# Minibinder design against the transposase zinc-ribbon domain-containing protein of Macrococcus equipercicus

Target sequence: MIHDFHHVSDNISFQSVKKGLRCPSCQLISDFNCHQRLFLCLSCRTIISIDQLFVQAAKEYLLIYPDRKMTKSAMYQWCNKKIPPAKIALLLKQHFKNEGRTKGTYYLELNIP

Starting binder: NAIRRRVRRRAKAIRKLVKRNVKAMKRAFLKKHPGAKKAAKRYFKRYRKRQRRRVLFMLYDAFGLLGEFQ

Backbone model:
């Protein structure tokens, strides 16, 4: 565990965090028009794959909440329910294999892209 | 403002994480390209600044604190 957090709760309230899908182009939590696997950002008109949006959202979640489990339920809420839970389960299986408490810094590879 | 303090603390941890990860990326790159030390130093310094700004923007926006981001 990171020793910077052993005496203080680092869990910033999940209820108080702004939830949604963040466009990688304009960096805003935005609304999207969705067609199959493509999302059109209504703020800047960029077209993004659901894979890019979800992977970015998952990485952001873990950066804010490094000690929380990344579950289907948490990601459903984190994406502001804009992606159906069944699809979230598939995306988690496809892009992430393990997020347990024995988190390797491999998951910190989010900052290596 | 307990939330504000916690966000600042998380921001400090993120700065350290970004620095550490980019350092590892540079080291791995130079292992494969040992003659590119000067170019790598410049490239990864800029890359670190961009990634740090992007992630901190996301963090502060997520808690409605963009007024403090600058």
């Amino acid at each position: 565990m990171i020793h910077d957090f052993h005496h203080v709760s680092d869990n910033i309230s999940f209820q108080s965090v702004k939830k949604g899908l963040r466009c990688p182009s304009c960096q805003l939590i935005s609304d999207f028009n969705c067609h199959q696997r493509l999302f059109l950002c209504l703020s800047c008109r960029t077209i993004i794959s659901i894979d890019q949006l979800f992977v970015q959202a998952a990485k952001e979640y873990l950066l804010i909440y490094p000690d929380r489990k990344m579950t289907k339920s948490a990601m459903y809420q984190w994406c502001n329910k804009k992606i159906p839970p069944a699809k979230i389960a598939l995306l988690l299986k496809q892009h992430f294999k393990n997020e347990g408490r024995t988190k390797g810094t491999y998951y910190l590879e989010l900052n290596i892209p | 403002n307990a939330i504000r303090r916690r966000v600042r603390r998380r921001a400090k941890a993120i700065r350290k994480l970004v620095k550490r990860n980019v350092k590892a990326m540079k080291r791995a790159f130079l292992k494969k390209h040992p003659g590119a030390k000067k170019a790598a130093k410049r490239y990864f310094k800029r890359y670190r600044k961009r990634q740090r700004r992007r992630v901190l923007f996301m963090l502060y926006d997520a808690f409605g604190l963009l007024g403090e981001f600058q």

All structures and binding outcomes here are computed predictions, not laboratory measurements.

1. The first round gives the starting binder, the initial parent, methionine in place of Arg10 and histidine in place of Arg54. This is predicted to weaken binding greatly, leaving no reliable pose. In the parent, Arg10 hydrogen-bonds to the backbone of target Leu63 and rests against target Ile12, Ile64 and Pro66, while Arg54 meets target Gln27. Methionine's side chain cannot donate that bond, although either mutation could be responsible.

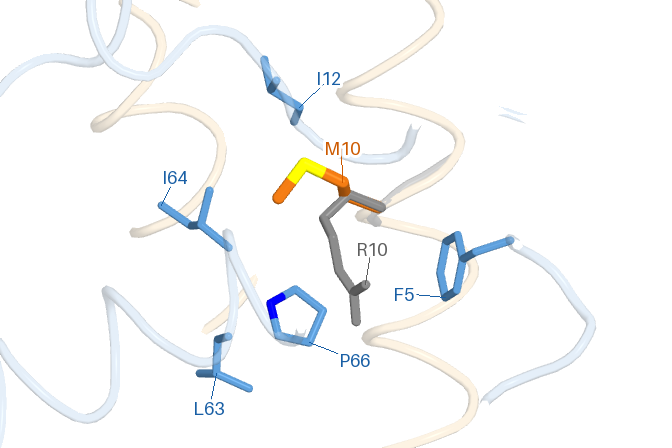
Methionine (orange) in place of Arg10 (gray), overlaid on the parent's pose, with target Ile12, Leu63, Ile64 and Pro66 (blue). Throughout, dashed lines are the polar contacts of just the one model drawn; some don't hold up in repeat predictions, and the text doesn't count them.

2. Phenylalanine in place of Leu17, with tryptophan in place of Met25, is predicted to be very harmful. The original side chains only graze the target, Leu17 at target Leu63 and Met25 at target Ile112 and Pro113. Larger rings may crowd these edges, but the variant has no dependable pose to confirm it.

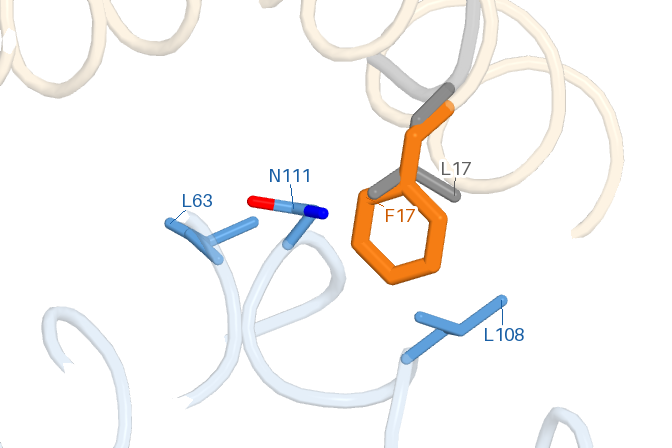
Phenylalanine in place of Leu17, overlaid near target Leu63, Leu108 and Asn111.

3. Glutamate in place of Ala2 and serine in place of Arg20 are predicted to strengthen binding, and this variant becomes the parent. Neither position holds a steady target contact before or after. Binder Met58 gains packing against target Leu63, but the contacts do not explain how the mutations help.

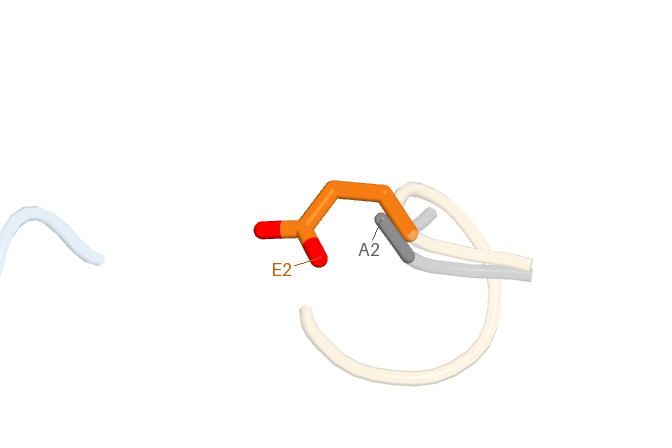
Glutamate in place of Ala2, with no target residue nearby.

4. Phenylalanine in place of Ile14, with glycine in place of Asp61, is predicted to weaken binding sharply, and the binder cannot be placed with confidence. Glycine removes Asp61's salt bridges to target Lys18 and Arg22 and may loosen the second helix. Ile14 only brushes target Leu63, where a ring might also fit poorly.

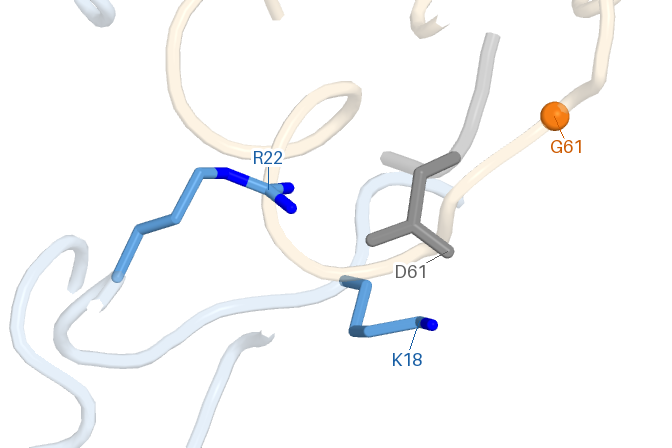
Glycine in place of Asp61, overlaid near target Lys18 and Arg22.

5. Leucine in place of Arg10 and aspartate in place of Asn21 are predicted to be very harmful, with no trustworthy pose. Asn21 has no steady contact in this parent, so the likelier cause is losing Arg10's bond to the backbone of target Leu63 and its packing against target Pro66.

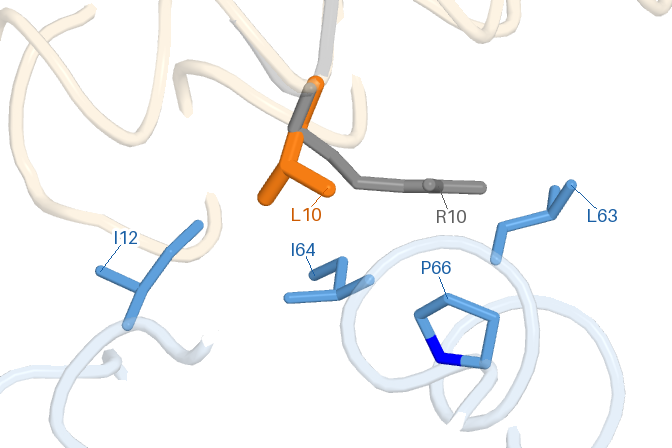
Leucine in place of Arg10, overlaid near target Leu63, Ile64 and Pro66.

6. Leucine in place of Val55, with arginine in place of Ala62, is predicted to be helpful, and both pass into the new parent. Leu55 touches target Leu63, as valine does. Arg62 keeps alanine's backbone bond to target Lys18 and adds packing against target Val17, Ile29, Glu60, Ile64 and Trp78. It also bonds to the target backbone at Lys18 and Gly20 and forms a salt bridge with target Glu60. These gains plausibly outweigh the like charge of nearby target Arg22, though neither mutation is tested alone. Elsewhere, the binder leaves target Gln27 and picks up target Leu108 and Ile112.

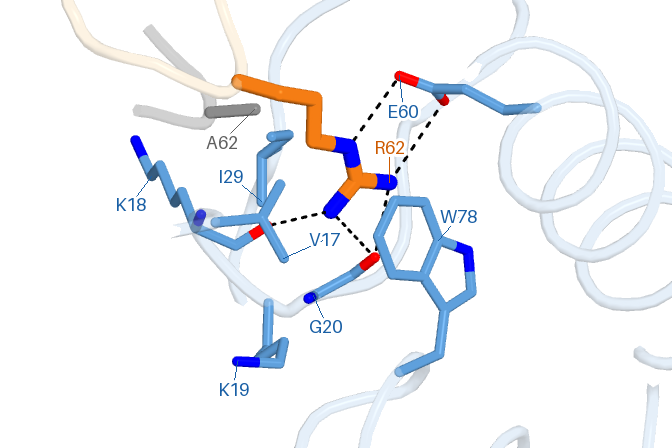
Arginine in place of Ala62, among target Val17, Lys18, Gly20, Ile29, Glu60 and Trp78.

7. Lysine in place of Arg6 and phenylalanine in place of Leu59 are predicted to weaken binding. Lys6 keeps contact with target Asn11 and Ile12 but loses target Asp10. Phe59 still meets target Ile64, while binder Arg62 loses packing against target Glu60, perhaps because the larger ring disturbs its seating.

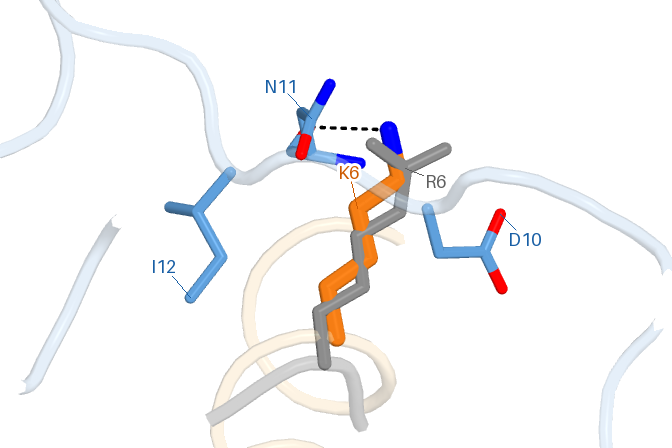
Lysine in place of Arg6, beside target Asp10, Asn11 and Ile12.

8. Asparagine in place of Ile14, with glutamate in place of Leu17, is predicted to be harmful. Asn14 still reaches target Leu63, but Glu17 gives up leucine's contact with target Tyr107, and binder Arg10 loses its bond to the target backbone. Polar side chains probably suit this hydrophobic surface less well.

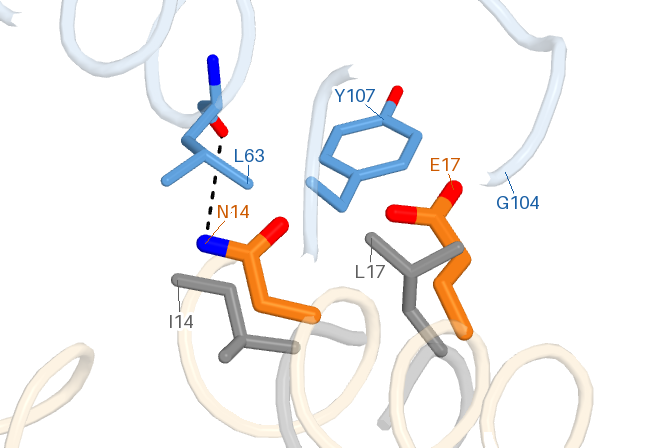
Asparagine and glutamate in place of Ile14 and Leu17, with target Leu63, Gly104 and Tyr107.

9. Asparagine in place of Arg10 and lysine in place of Leu17 are predicted to weaken binding greatly. The binder shifts: the shorter Asn10 bonds to the target backbone at Ile64 instead of Leu63 and loses target Pro66, while Lys17 trades target Tyr107 for Ile112. Either mutation could unseat the first helix.

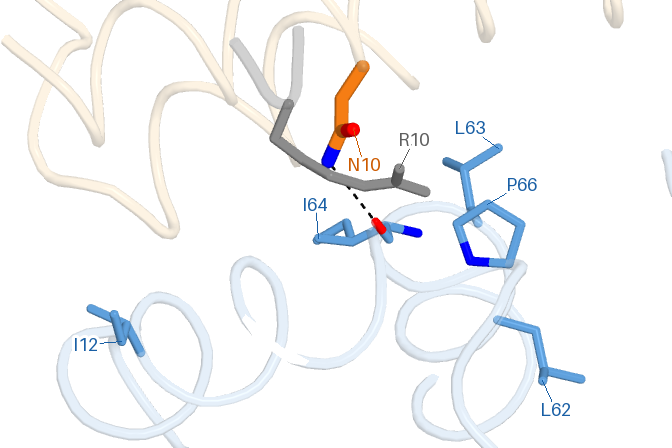
Asparagine in place of Arg10, near target Leu63, Ile64 and Pro66.

10. Threonine in place of Ile3, with proline in place of Gln51, is predicted to be very harmful. The binder adopts a different pose, without Gln51's packing against target Leu108 or Ile3's faint contact with target Ile12 and Ser16. Proline lacks the backbone hydrogen that a helix needs, so it may distort the second helix.

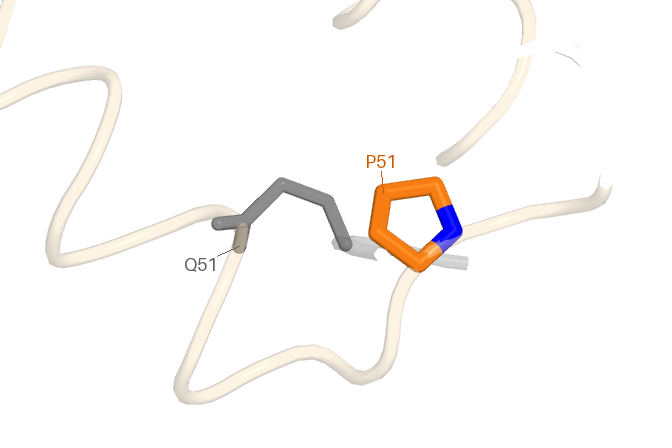
Proline in place of Gln51, with the parent overlaid on the variant's pose and no target residue nearby.

11. Glutamate in place of Arg10 and leucine in place of Arg62 are predicted to weaken binding severely, and no convincing pose emerges. Neither new side chain can donate arginine's hydrogen bonds to the target backbone, and leucine cannot form a salt bridge with target Glu60. Both losses may contribute.

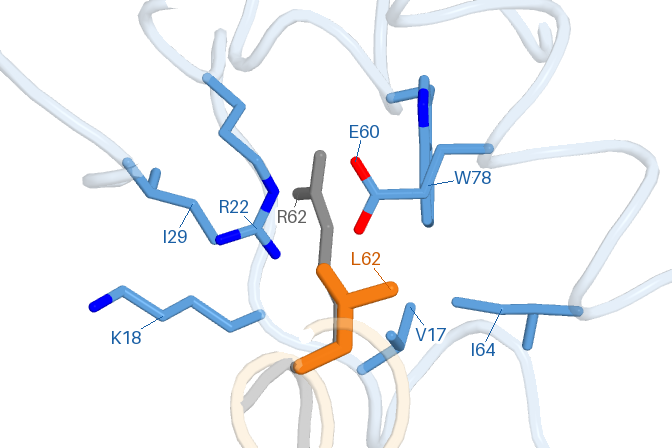
Leucine in place of Arg62, overlaid among target Lys18, Ile29, Glu60 and Trp78.

12. Alanine in place of Glu2, with tyrosine in place of Arg6, is predicted to be harmless but brings no gain, so the parent stays. Position 2 remains off the interface. Tyr6 exchanges target Asp10, Asn11 and Ile12 for Ser13, Tyr65 and the Ile64 backbone. The new contacts may offset packing lost by binder Ile14 and Leu17.

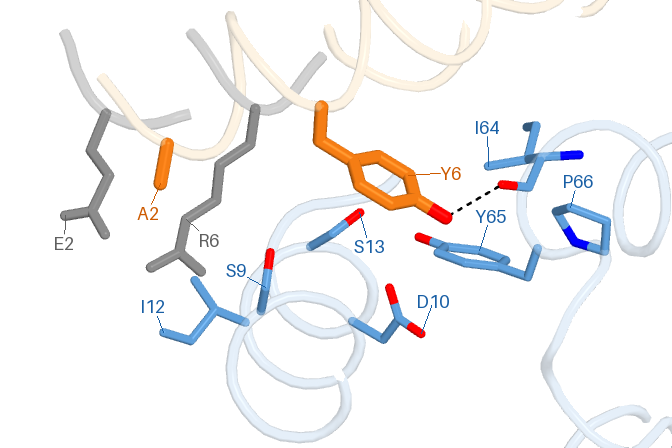
Alanine and tyrosine in place of Glu2 and Arg6, with target Asp10, Ser13, Ile64 and Tyr65.

13. Aspartate in place of Asn21 and alanine in place of Met25 leave predicted binding about the same and are not kept. Asn21's packing against target Gly104 and Leu108 appears dispensable, as does Met25's light touch on the latter. Tolerance of Asp21, albeit in a later parent, points further to Arg10 as the important loss in round 5.

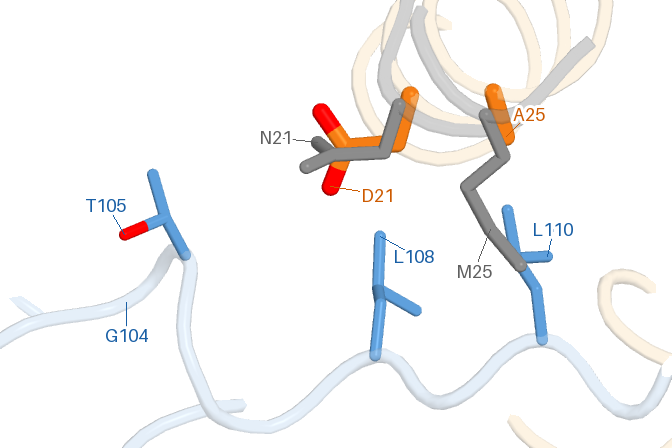
Aspartate and alanine in place of Asn21 and Met25, near target Gly104 and Leu108.

14. Asparagine in place of Arg6, with tryptophan in place of Phe63, is predicted to be harmless, and the parent stands. Trp63 retains packing against target Ile12, Ser16, Val17 and Ile64 and adds hydrogen bonds to that serine. Asn6 keeps only target Ile12, and binder Arg62 loses some packing, so gains and losses may cancel.

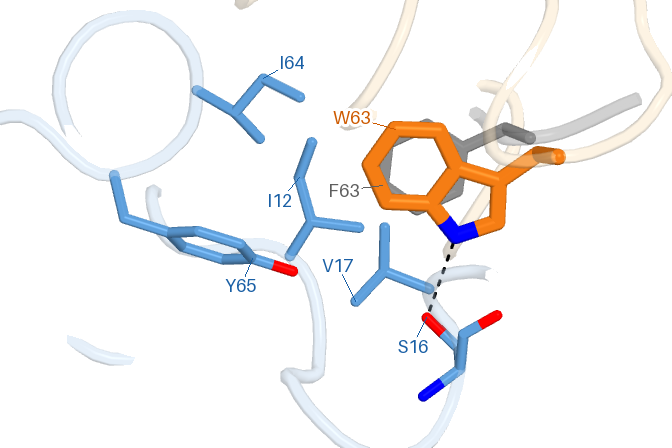
Tryptophan in place of Phe63, among target Ile12, Ser16, Val17 and Ile64.

15. Lysine in place of Arg62 and tyrosine in place of Phe63 are predicted to be very harmful. In a shifted pose, Lys62 lacks the salt bridge to target Glu60 and the bond to target Gly20, while Tyr63 retains only target Ile64. Tyrosine's hydroxyl may fit this largely hydrophobic patch badly, but its effect cannot be separated from lysine's.

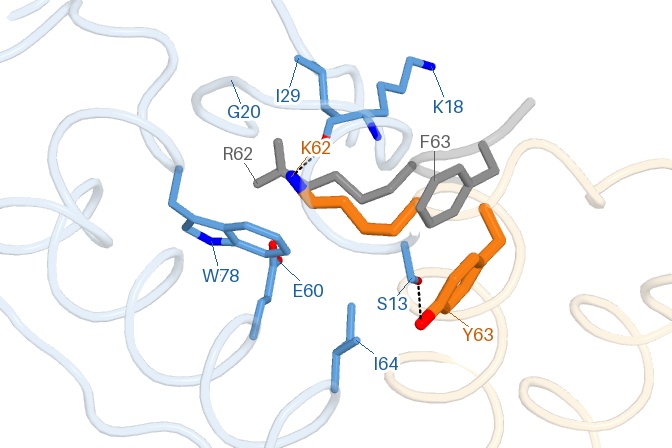
Lysine and tyrosine in place of Arg62 and Phe63, with target Lys18, Gly20, Glu60 and Ile64.

16. Lysine in place of Tyr47, with tyrosine in place of Gln51, is predicted to be neutral and is not carried forward. Lys47 lets go of target Ile112, but Tyr51 covers both it and target Leu108, whose backbone it also hydrogen-bonds to. One tyrosine may stand in for the other.

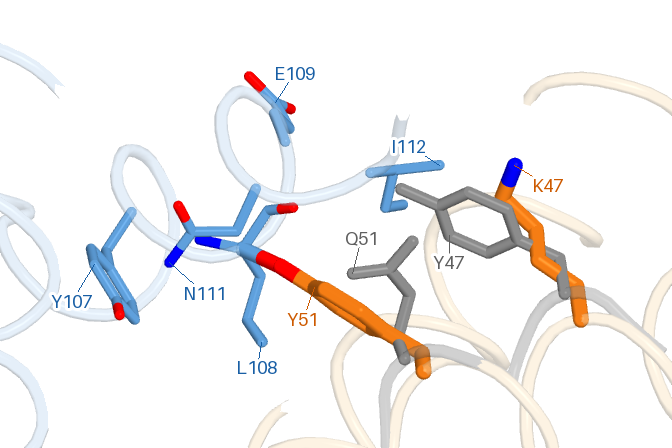
Lysine and tyrosine in place of Tyr47 and Gln51, near target Leu108 and Ile112.

17. Isoleucine in place of Met58 and histidine in place of Arg62 are predicted to be harmless, without displacing the parent. Ile58 keeps target Glu60 and swaps target Arg22 for Leu63. His62 preserves most of arginine's packing and hydrogen-bonds to target Glu60 and the Lys18 backbone, suggesting that a salt bridge is not essential here.

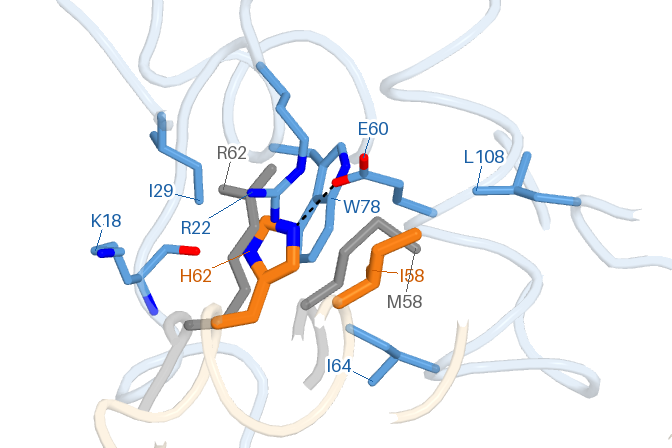
Isoleucine and histidine in place of Met58 and Arg62, with target Lys18, Arg22, Glu60 and Trp78.

18. Histidine in place of Arg9, with methionine in place of Phe57, makes little difference to predicted binding, and the parent is retained. Arg9's salt bridge to target Asp10 disappears, along with Phe57's glancing contact with target Arg22 and Gln27. Neither seems to contribute much.

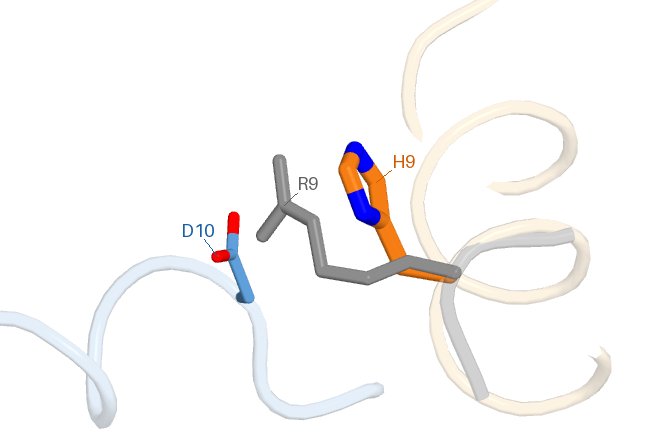
Histidine in place of Arg9, beside target Asp10.

The best design overall comes from round 6 and carries Glu2, Ser20, Leu55 and Arg62, with a confidently predicted interface: NEIRRRVRRRAKAIRKLVKSNVKAMKRAFLKKHPGAKKAAKRYFKRYRKRQRRRLLFMLYDRFGLLGEFQ

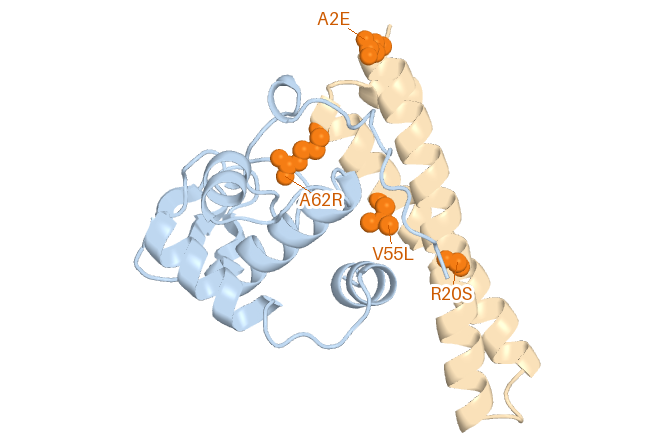
The final complex, with the target pale blue, the binder pale orange and the mutated side chains as orange spheres.

The predictions favor a binder that grips the region around target Leu63 and Ile64 with both helices. On the first, they favor Arg10, which reaches the target backbone, and aliphatic side chains at 14 and 17. On the second, position 62 suits arginine or histidine, which pack against target Val17, Ile29 and Trp78 while bonding to target Glu60. Position 63 suits phenylalanine or tryptophan against target Ile12 and Val17. Binder Asp61, facing target Arg22, and the leucines at 55 and 59 are worth keeping, while positions 6, 9, 21, 25, 47 and 57 allow some change.

The predictions disfavor replacing binder Arg10, placing aromatic or polar residues at 14 and 17, putting proline at 51 or glycine at 61, and combining Lys62 with Tyr63 or Lys6 with Phe59. Because all mutations come in pairs, each preference at a single position remains an inference.